User: The target is an MbcA/ParS/Xre antitoxin family protein from an unclassified Aliiroseovarius. Where does this antibody Fv sit on it?

Target: MSNDDTKADIAEKAAILTKTALRAADQLGVCSNALGKILGVSASQISRFNAGAAVIDPRSKAGELAGLFLRAHQSLVTISGGNDGVARSWVSSPNIALGARPVDQMTTVKGLIQVVAYLDTRREPF

Starting design: VH: EVQLVESGGGLVQPGGSLRLSCAASGYIIRKSRTHWVRQAPGKGLEWVARVIPSLGITSYNQKFKGRFTLSVDNSKNTAYLQMNSLRAEDTAVYYCARGALRWWGQGTLVTVSS VL: DIQMTQSPSSLSASVGDRVTITCRSSQSIGKFLGNKYLHWYQQKPGKAPKLLIYTASKLQSGVPSRFSGSGSGTDFTLTISSLQPEDFATYFCSQSQDYPWTFGQGTKVEIK

In silico complex, binder last:
Amino acid sequence: MSNDDTKADIAEKAAILTKTALRAADQLGVCSNALGKILGVSASQISRFNAGAAVIDPRSKAGELAGLFLRAHQSLVTISGGNDGVARSWVSSPNIALGARPVDQMTTVKGLIQVVAYLDTRREPF
Amino acid sequence: EVQLVESGGGLVQPGGSLRLSCAASGYIIRKSRTHWVRQAPGKGLEWVARVIPSLGITSYNQKFKGRFTLSVDNSKNTAYLQMNSLRAEDTAVYYCARGALRWWGQGTLVTVSS
Amino acid sequence: DIQMTQSPSSLSASVGDRVTITCRSSQSIGKFLGNKYLHWYQQKPGKAPKLLIYTASKLQSGVPSRFSGSGSGTDFTLTISSLQPEDFATYFCSQSQDYPWTFGQGTKVEIK
Repeated sequence: MSNDDTKADIAEKAAILTKTALRAADQLGVCSNALGKILGVSASQISRFNAGAAVIDPRSKAGELAGLFLRAHQSLVTISGGNDGVARSWVSSPNIALGARPVDQMTTVKGLIQVVAYLDTRREPF
Repeated sequence: EVQLVESGGGLVQPGGSLRLSCAASGYIIRKSRTHWVRQAPGKGLEWVARVIPSLGITSYNQKFKGRFTLSVDNSKNTAYLQMNSLRAEDTAVYYCARGALRWWGQGTLVTVSS
Repeated sequence: DIQMTQSPSSLSASVGDRVTITCRSSQSIGKFLGNKYLHWYQQKPGKAPKLLIYTASKLQSGVPSRFSGSGSGTDFTLTISSLQPEDFATYFCSQSQDYPWTFGQGTKVEIK
């Protein structure tokens, strides 16, 4: 692969990751401040992502956290049958097993992993 | 074809240790969840542990009080259950299973006897 | 922990009979987004369990339609509408709503 092809591939993956993460946050009712905490970036950086002025580098810590956030989102979409209202309600409602609202739990690395694991085992590929 | 094959069972004295293997084929173990479930002779099923290798998370039934350790070797596509301080009541057929327990191995018998 | 209790512990039946097995959980099943993480397995001697019914009422691929599941809350039922010779086995319910995942004690279905 040429260096230009590899660079274009990385840029395309970054754009897709950014768009997908923002769409997932919108679908779950996760505000810019909360999403910033989940991804480990400022609310200003989230605004830049929304405006198309910046992208999430898939190889960065924010990229890894975005991957985990999207894994939680995909599991929740599958479990809820695509019902955005049900998914939004779950993310914002206190959960006894998690000890917090899932959205609040996701604002730390450990908490995000716990939410992903919680949802992952409930997404049944039968 | 998805297959799981347990091995490593056998006769062991109380207080002893044994390592069970779960060799997976037809899928990538790192991309899935692996469970261990046991069944004492003539008895019901008991969930032991699970691992989610992609998240680095392992969970155990507290009944075993840290005597059992589940691990994965991704290069061998194999999960392991290390069992220490074995007791007579640990005598059972040990199954590994994938995901939501749709796919099971054939089981491997562990006998703990003096 | 969610305790799972099956009834009966064993039964004798003839080919062609309608067989009903019940499973009662110590806590309501279905609290996670309405999903009823209650499953039924068949086990023959010397063999691993085989999944029959998942999420209370969904028939696993390759399982005969004479098997069905129903229920909600704490009470769930497995029904075999017309018992066949290959159905003589032990049946287990299980829950995957909360860890540790737990199983009923089993119901042995024997030929009369």

Expert: It covers several helices and the C-terminal tail, a surface mixing hydrophobic and charged residues. All structures and outcomes here come from a structural model, so they are plausible predictions that no measurement has confirmed. H: and L: mark the binder's heavy and light chains, target residues have no prefix, and numbering is sequential along each chain.

User: What happens with L to F at position H:55 and Y to W at position L:37?

Expert: The variant comes out far behind the start in the prediction. In CDR-H2, H:L55 lies against R71, V116 and A117, while L:Y37 in CDR-L1 hydrogen-bonds to the R122 backbone. Larger rings may crowd either spot, but no reliable pose emerges to show this.

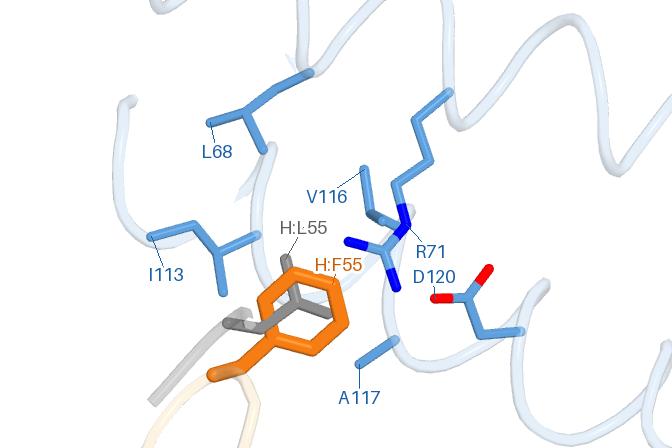
L to F at position H:55 near R71, V116 and A117, with the old side chain gray, the new one orange and target residues blue. Each close-up shows one of several predicted models, with close polar atoms joined by dashes; the description keeps to bonds found in a majority of the models.

User: And W to V at position H:103?

Expert: It comes out about level, so the start remains the current lead. Neither side chain at this CDR-H3 position touches the target consistently here.

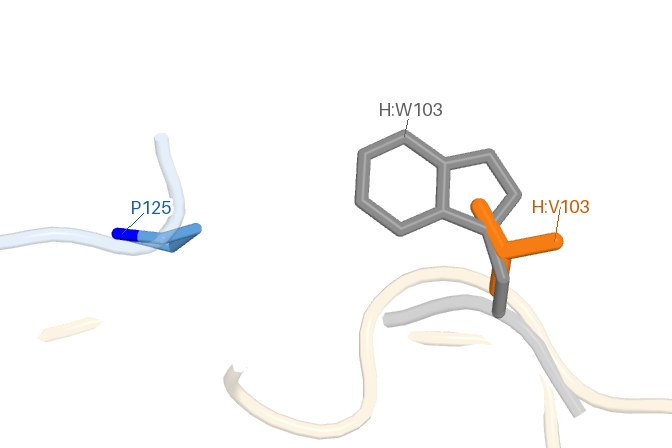
W to V at position H:103, with P125.

User: What about R to M at position H:102?

Expert: The prediction is essentially unchanged, and the edit is dropped. Methionine keeps this CDR-H3 residue's packing against F126 but loses its hydrogen bond to the F126 backbone, suggesting that the bond adds little.

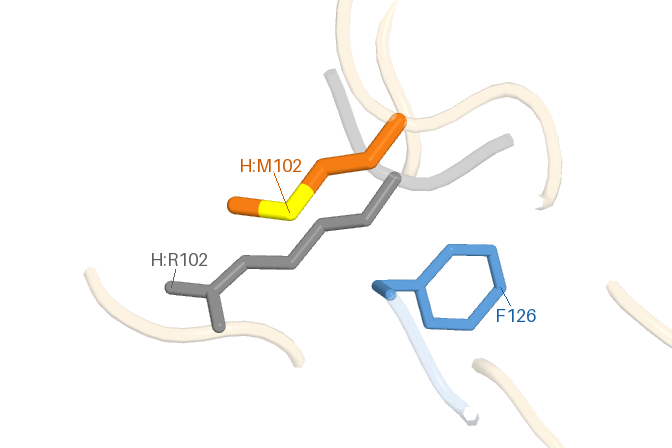
R to M at position H:102, beside F126.

User: And L to P at position H:55?

Expert: This falls far behind, and the model cannot place the binder reliably. Proline may distort the loop and remove leucine's cover over V116 and A117.

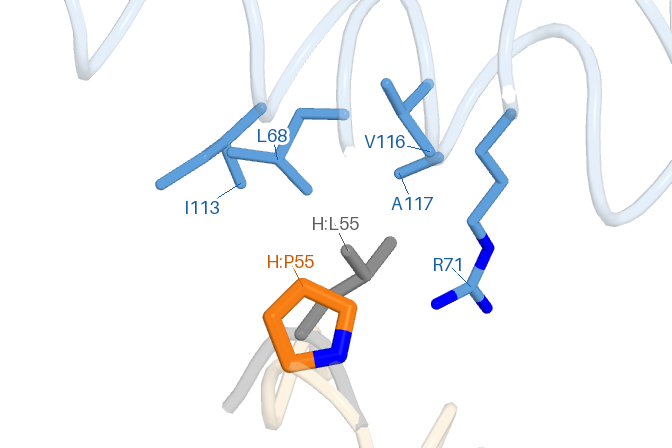
L to P at position H:55, overlaid on the earlier pose near R71, V116 and A117.

User: How about S to W at position H:54 with F to I at position L:32?

Expert: The pair comes out ahead and becomes the current lead. In CDR-H2, serine's hydrogen bond to R71 gives way to a broad ring against R71, V116 and D120, while H:L55 leaves R71. In CDR-L1, the smaller L:I32 keeps Y118 and R122 but loses I79, W90 and L119, and neighbouring L:L33 gains L76. Either edit could drive the gain.

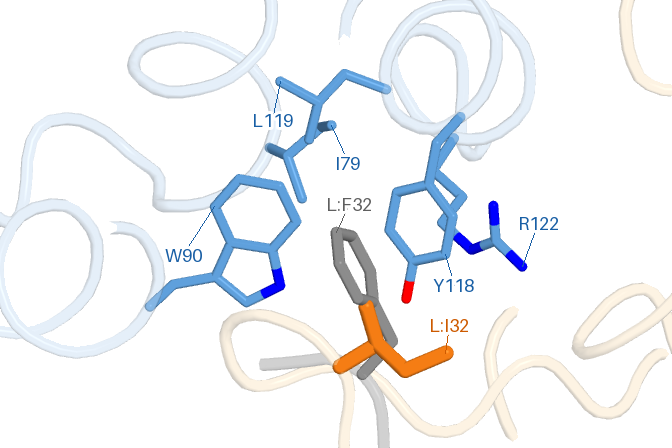
F to I at position L:32, among I79, W90, Y118, L119 and R122.

User: What of R to K at position H:33 with D to Y at position L:98?

Expert: The prediction puts it far behind, without a dependable pose. In CDR-H1, H:R33 forms a salt bridge with D120 and hydrogen-bonds to its backbone, while L:D98 in CDR-L3 only grazes R122. Lysine may fit poorly despite its matching charge, or tyrosine may be too bulky.

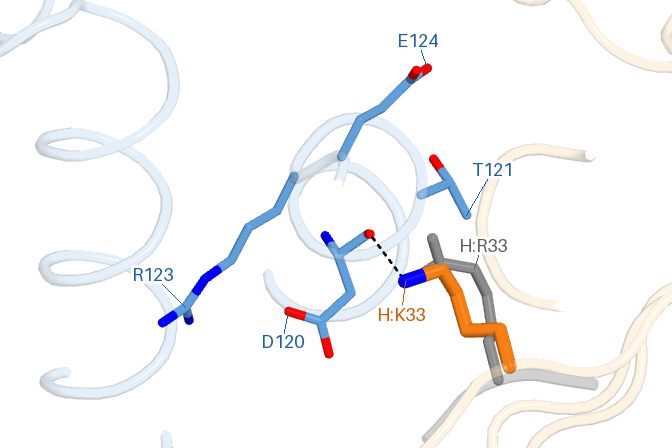
R to K at position H:33, near D120, T121 and E124.

User: And A to R at position H:100 with I to W at position L:32?

Expert: That also lands far behind. H:A100 in CDR-H3 rests against F126, and L:I32 against Y118 and R122. Both replacements are much larger, so crowding is plausible, though their placement is too uncertain to tell.

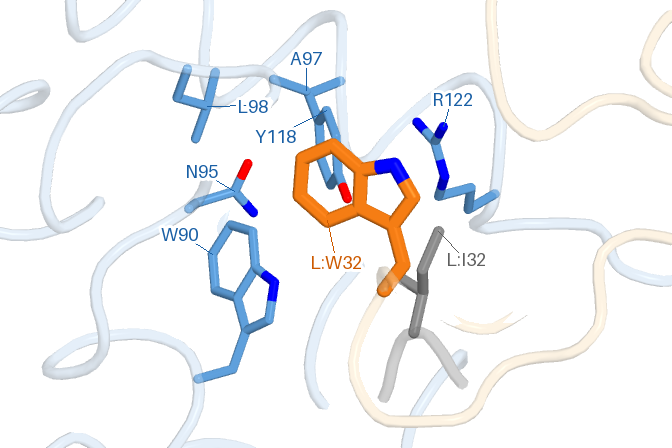
I to W at position L:32, overlaid on the earlier pose near W90, Y118 and R122.

User: What about Y to P at position L:37 with S to Y at position L:96?

Expert: It trails far behind the current lead, with no settled pose. L:Y37 packs against R122 and bonds to its backbone, while L:S96 in CDR-L3 brushes the same residue. Proline cannot supply that bond, and the new tyrosine may obstruct R122.

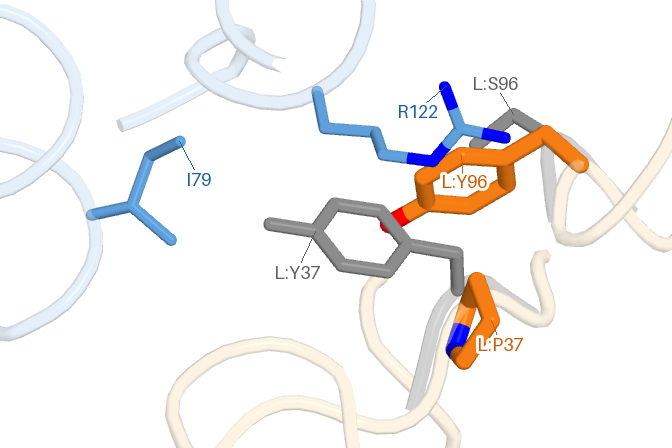
S to Y at position L:96 and Y to P at position L:37, with I79 and R122.

User: And R to Q at position H:33?

Expert: This comes out ahead in the prediction and is carried forward. The D120 salt bridge goes, but glutamine packs against T121 and hydrogen-bonds to it, while its backbone bonds to E124. H:R50 also gains a hydrogen bond to T121, and L:W101 packs there. A shorter, neutral amide apparently suits this polar patch better.

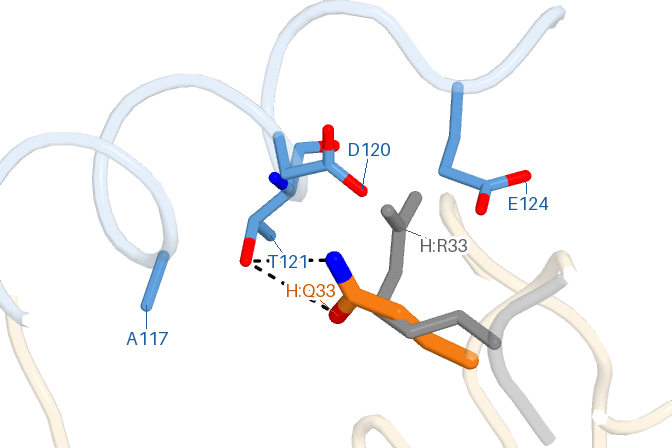
R to Q at position H:33, near D120, T121 and E124.

User: What does L to N at position L:33 do?

Expert: It comes out far behind. Leucine covers the hydrophobic patch of L76, I79, V86 and W90, whereas asparagine bonds to Q74 in a different pose. That nonpolar contact probably helps anchor CDR-L1.

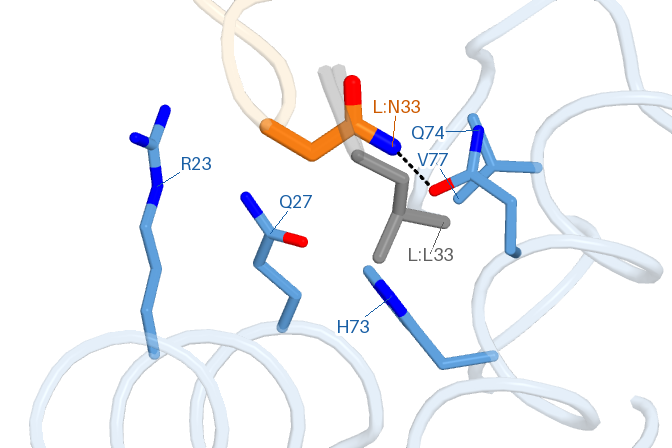
L to N at position L:33 near H73, Q74 and V77, with the earlier binder overlaid on the variant's pose.

User: How about R to S at position H:50 with Y to K at position L:99?

Expert: The variant moves ahead and becomes the current lead. H:R50 in CDR-H2 bonds to T121 and L:Y99 in CDR-L3 skims it, yet neither replacement keeps a steady contact. The contacts do not explain this gain.

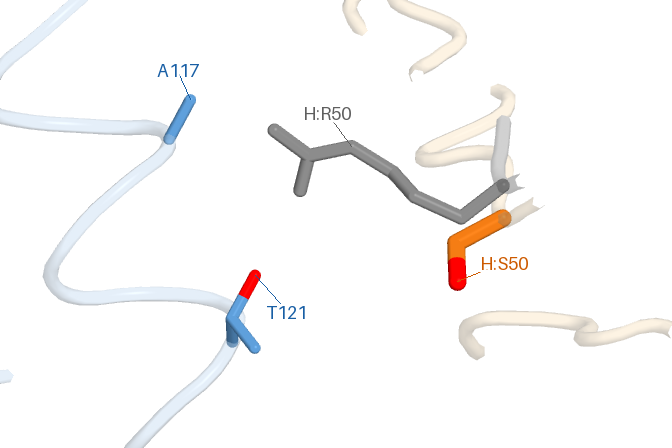
R to S at position H:50, with A117 and T121.

User: And W to S at position H:54 with R to G at position H:102?

Expert: Together they come out behind. In the current lead, H:W54 lies against L68, R71, V116 and D120 and hydrogen-bonds to D120, while serine offers only a bond to R71. Glycine gives up most of arginine's contact with F126, which L:Y37 also loses. New packing of H:L55 on R71 and L:Q60 on F126 apparently cannot compensate.

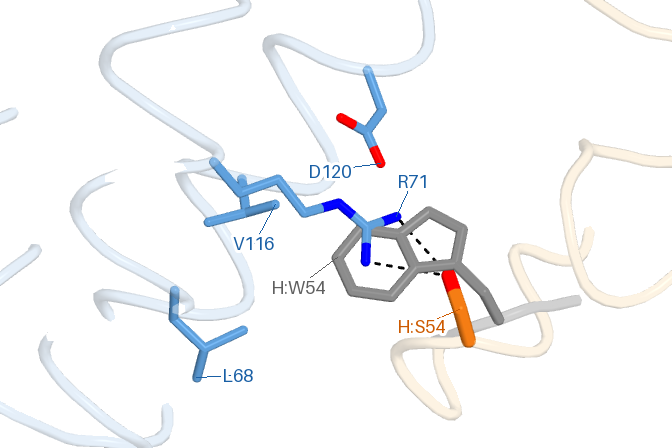
W to S at position H:54, with L68, R71, V116 and D120.

User: What about I to S at position H:57?

Expert: The prediction places it far behind. Isoleucine in CDR-H2 meets I113, but serine ends up against V86 with the binder docked differently. The hydrophobic pairing seems to help set the orientation.

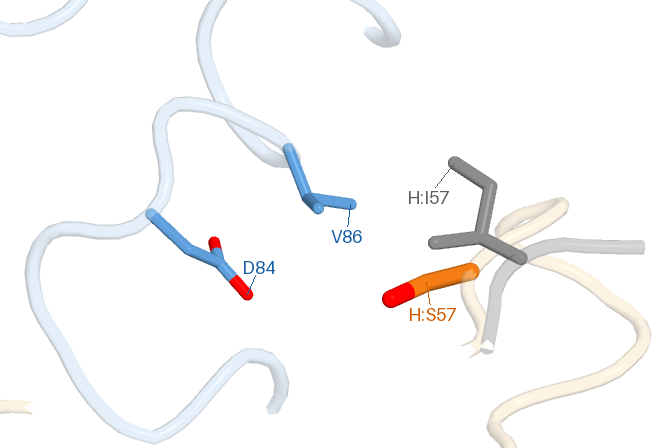
I to S at position H:57 near D84 and V86, with the earlier binder overlaid on the variant's pose.

User: And S to R at position H:50 with W to S at position H:54?

Expert: This pair falls far behind. Arginine regains its bond to T121, but serine hardly reaches R71. The pose shifts, separating H:W103 from P125 and L:Y37 from F126. Lost tryptophan packing probably contributes, and arginine's bulk may too.

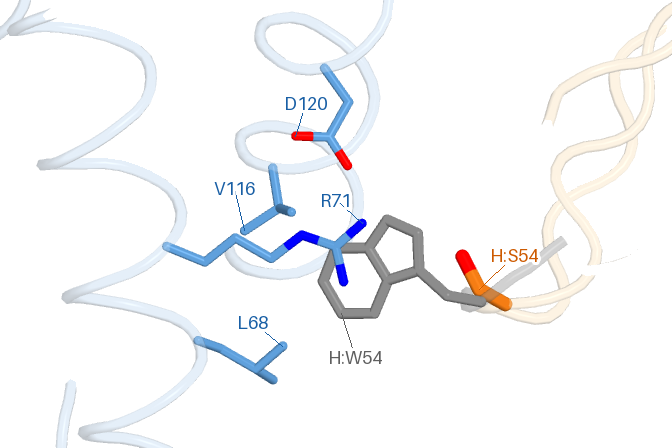
W to S at position H:54, near L68, R71, V116 and D120.

User: What of S to D at position H:32 with S to R at position H:50?

Expert: It comes out behind. H:S32 in CDR-H1 hydrogen-bonds to E124, and aspartate loses that contact, perhaps through charge repulsion. H:Q33 loses its packing on E124, and H:W54 loses L68 and its D120 bond. Added hydrogen bonds, from H:R50 to T121 and from H:R102 and L:Y37 to the target backbone, seem not to offset this.

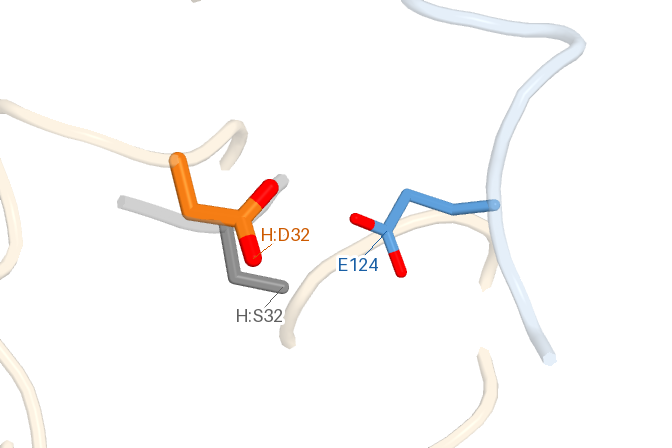
S to D at position H:32, with E124.

User: And S to R at position H:50 with R to G at position H:102?

Expert: The variant drops far behind and has no trustworthy pose. Glycine removes the side chain lying against F126 and may loosen CDR-H3, while arginine restores bulk near T121. Their effects cannot be separated.

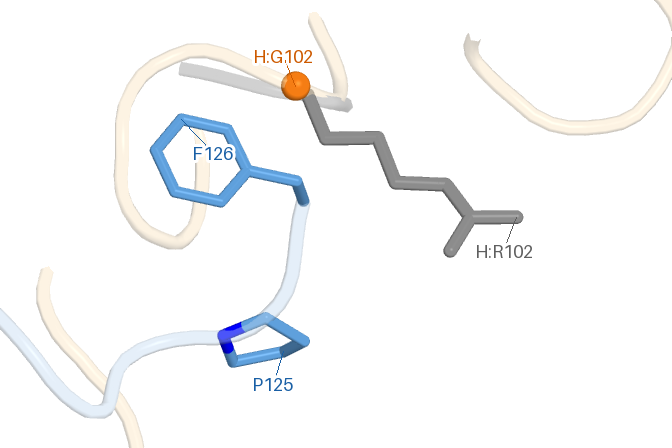
R to G at position H:102, overlaid on the earlier pose near P125 and F126.

User: How about W to S at position H:54 with I to S at position H:57?

Expert: It comes out far behind in the prediction. The binder docks differently: H:S54 meets Y118 and R122 instead of the surface around R71, and H:S57 meets V86 instead of I113. Two small polar residues probably leave CDR-H2 too little hydrophobic surface to hold its place.

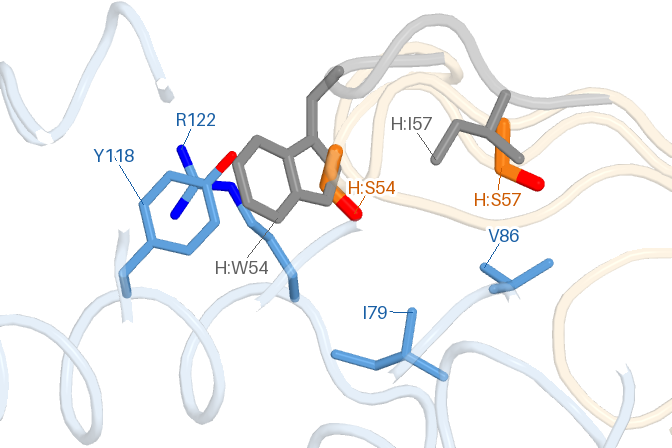
W to S at position H:54 and I to S at position H:57 near V86, Y118 and R122, with the earlier binder overlaid on the variant's pose.

User: Which design is best overall?

Expert: The current lead, carrying H:Q33, H:S50, H:W54, L:I32 and L:K99. It comes out far ahead of the start, with a confidently predicted interface.

Final design: VH: EVQLVESGGGLVQPGGSLRLSCAASGYIIRKSQTHWVRQAPGKGLEWVASVIPWLGITSYNQKFKGRFTLSVDNSKNTAYLQMNSLRAEDTAVYYCARGALRWWGQGTLVTVSS VL: DIQMTQSPSSLSASVGDRVTITCRSSQSIGKILGNKYLHWYQQKPGKAPKLLIYTASKLQSGVPSRFSGSGSGTDFTLTISSLQPEDFATYFCSQSQDKPWTFGQGTKVEIK

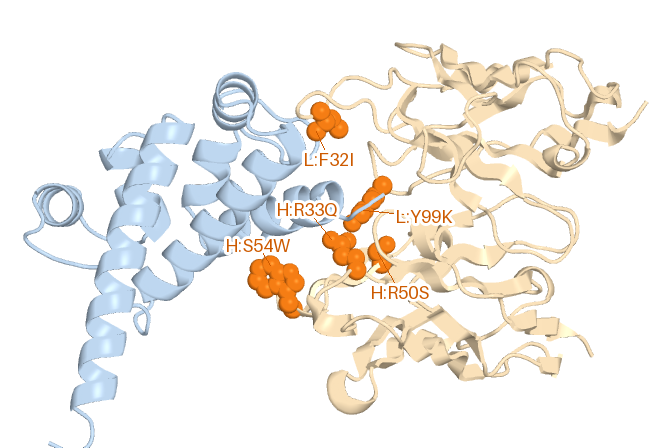
The whole final complex, with the target pale blue, the binder pale orange and side chains that differ from the start as orange spheres.

User: What does this target want from a binder?

Expert: The predictions favor hydrophobic side chains on two helical patches. H:W54, H:L55 and H:I57 cover the surface around R71, I113, V116 and A117, while L:L33 covers L76, I79, V86 and W90. Single edits support the leucines and the isoleucine, whereas the evidence for tryptophan comes only from paired edits.

Around D120, T121 and E124, they favor neutral hydrogen-bonding residues, most clearly H:Q33 and probably H:S32, with a small residue possibly preferable at H:50. R122 is met by L:I32, L:Y37 and the CDR-L3 backbone. F126 is surrounded by residues including H:A100, L:Y37, L:L51, L:Y54 and a long side chain at H:102, where arginine and methionine fare alike in the starting design.

They disfavor small polar replacements at H:57 and L:33, and proline at H:55. Less certainly, they also argue against serine at H:54, glycine at H:102, an acid facing E124, and extra bulk around R122 or F126.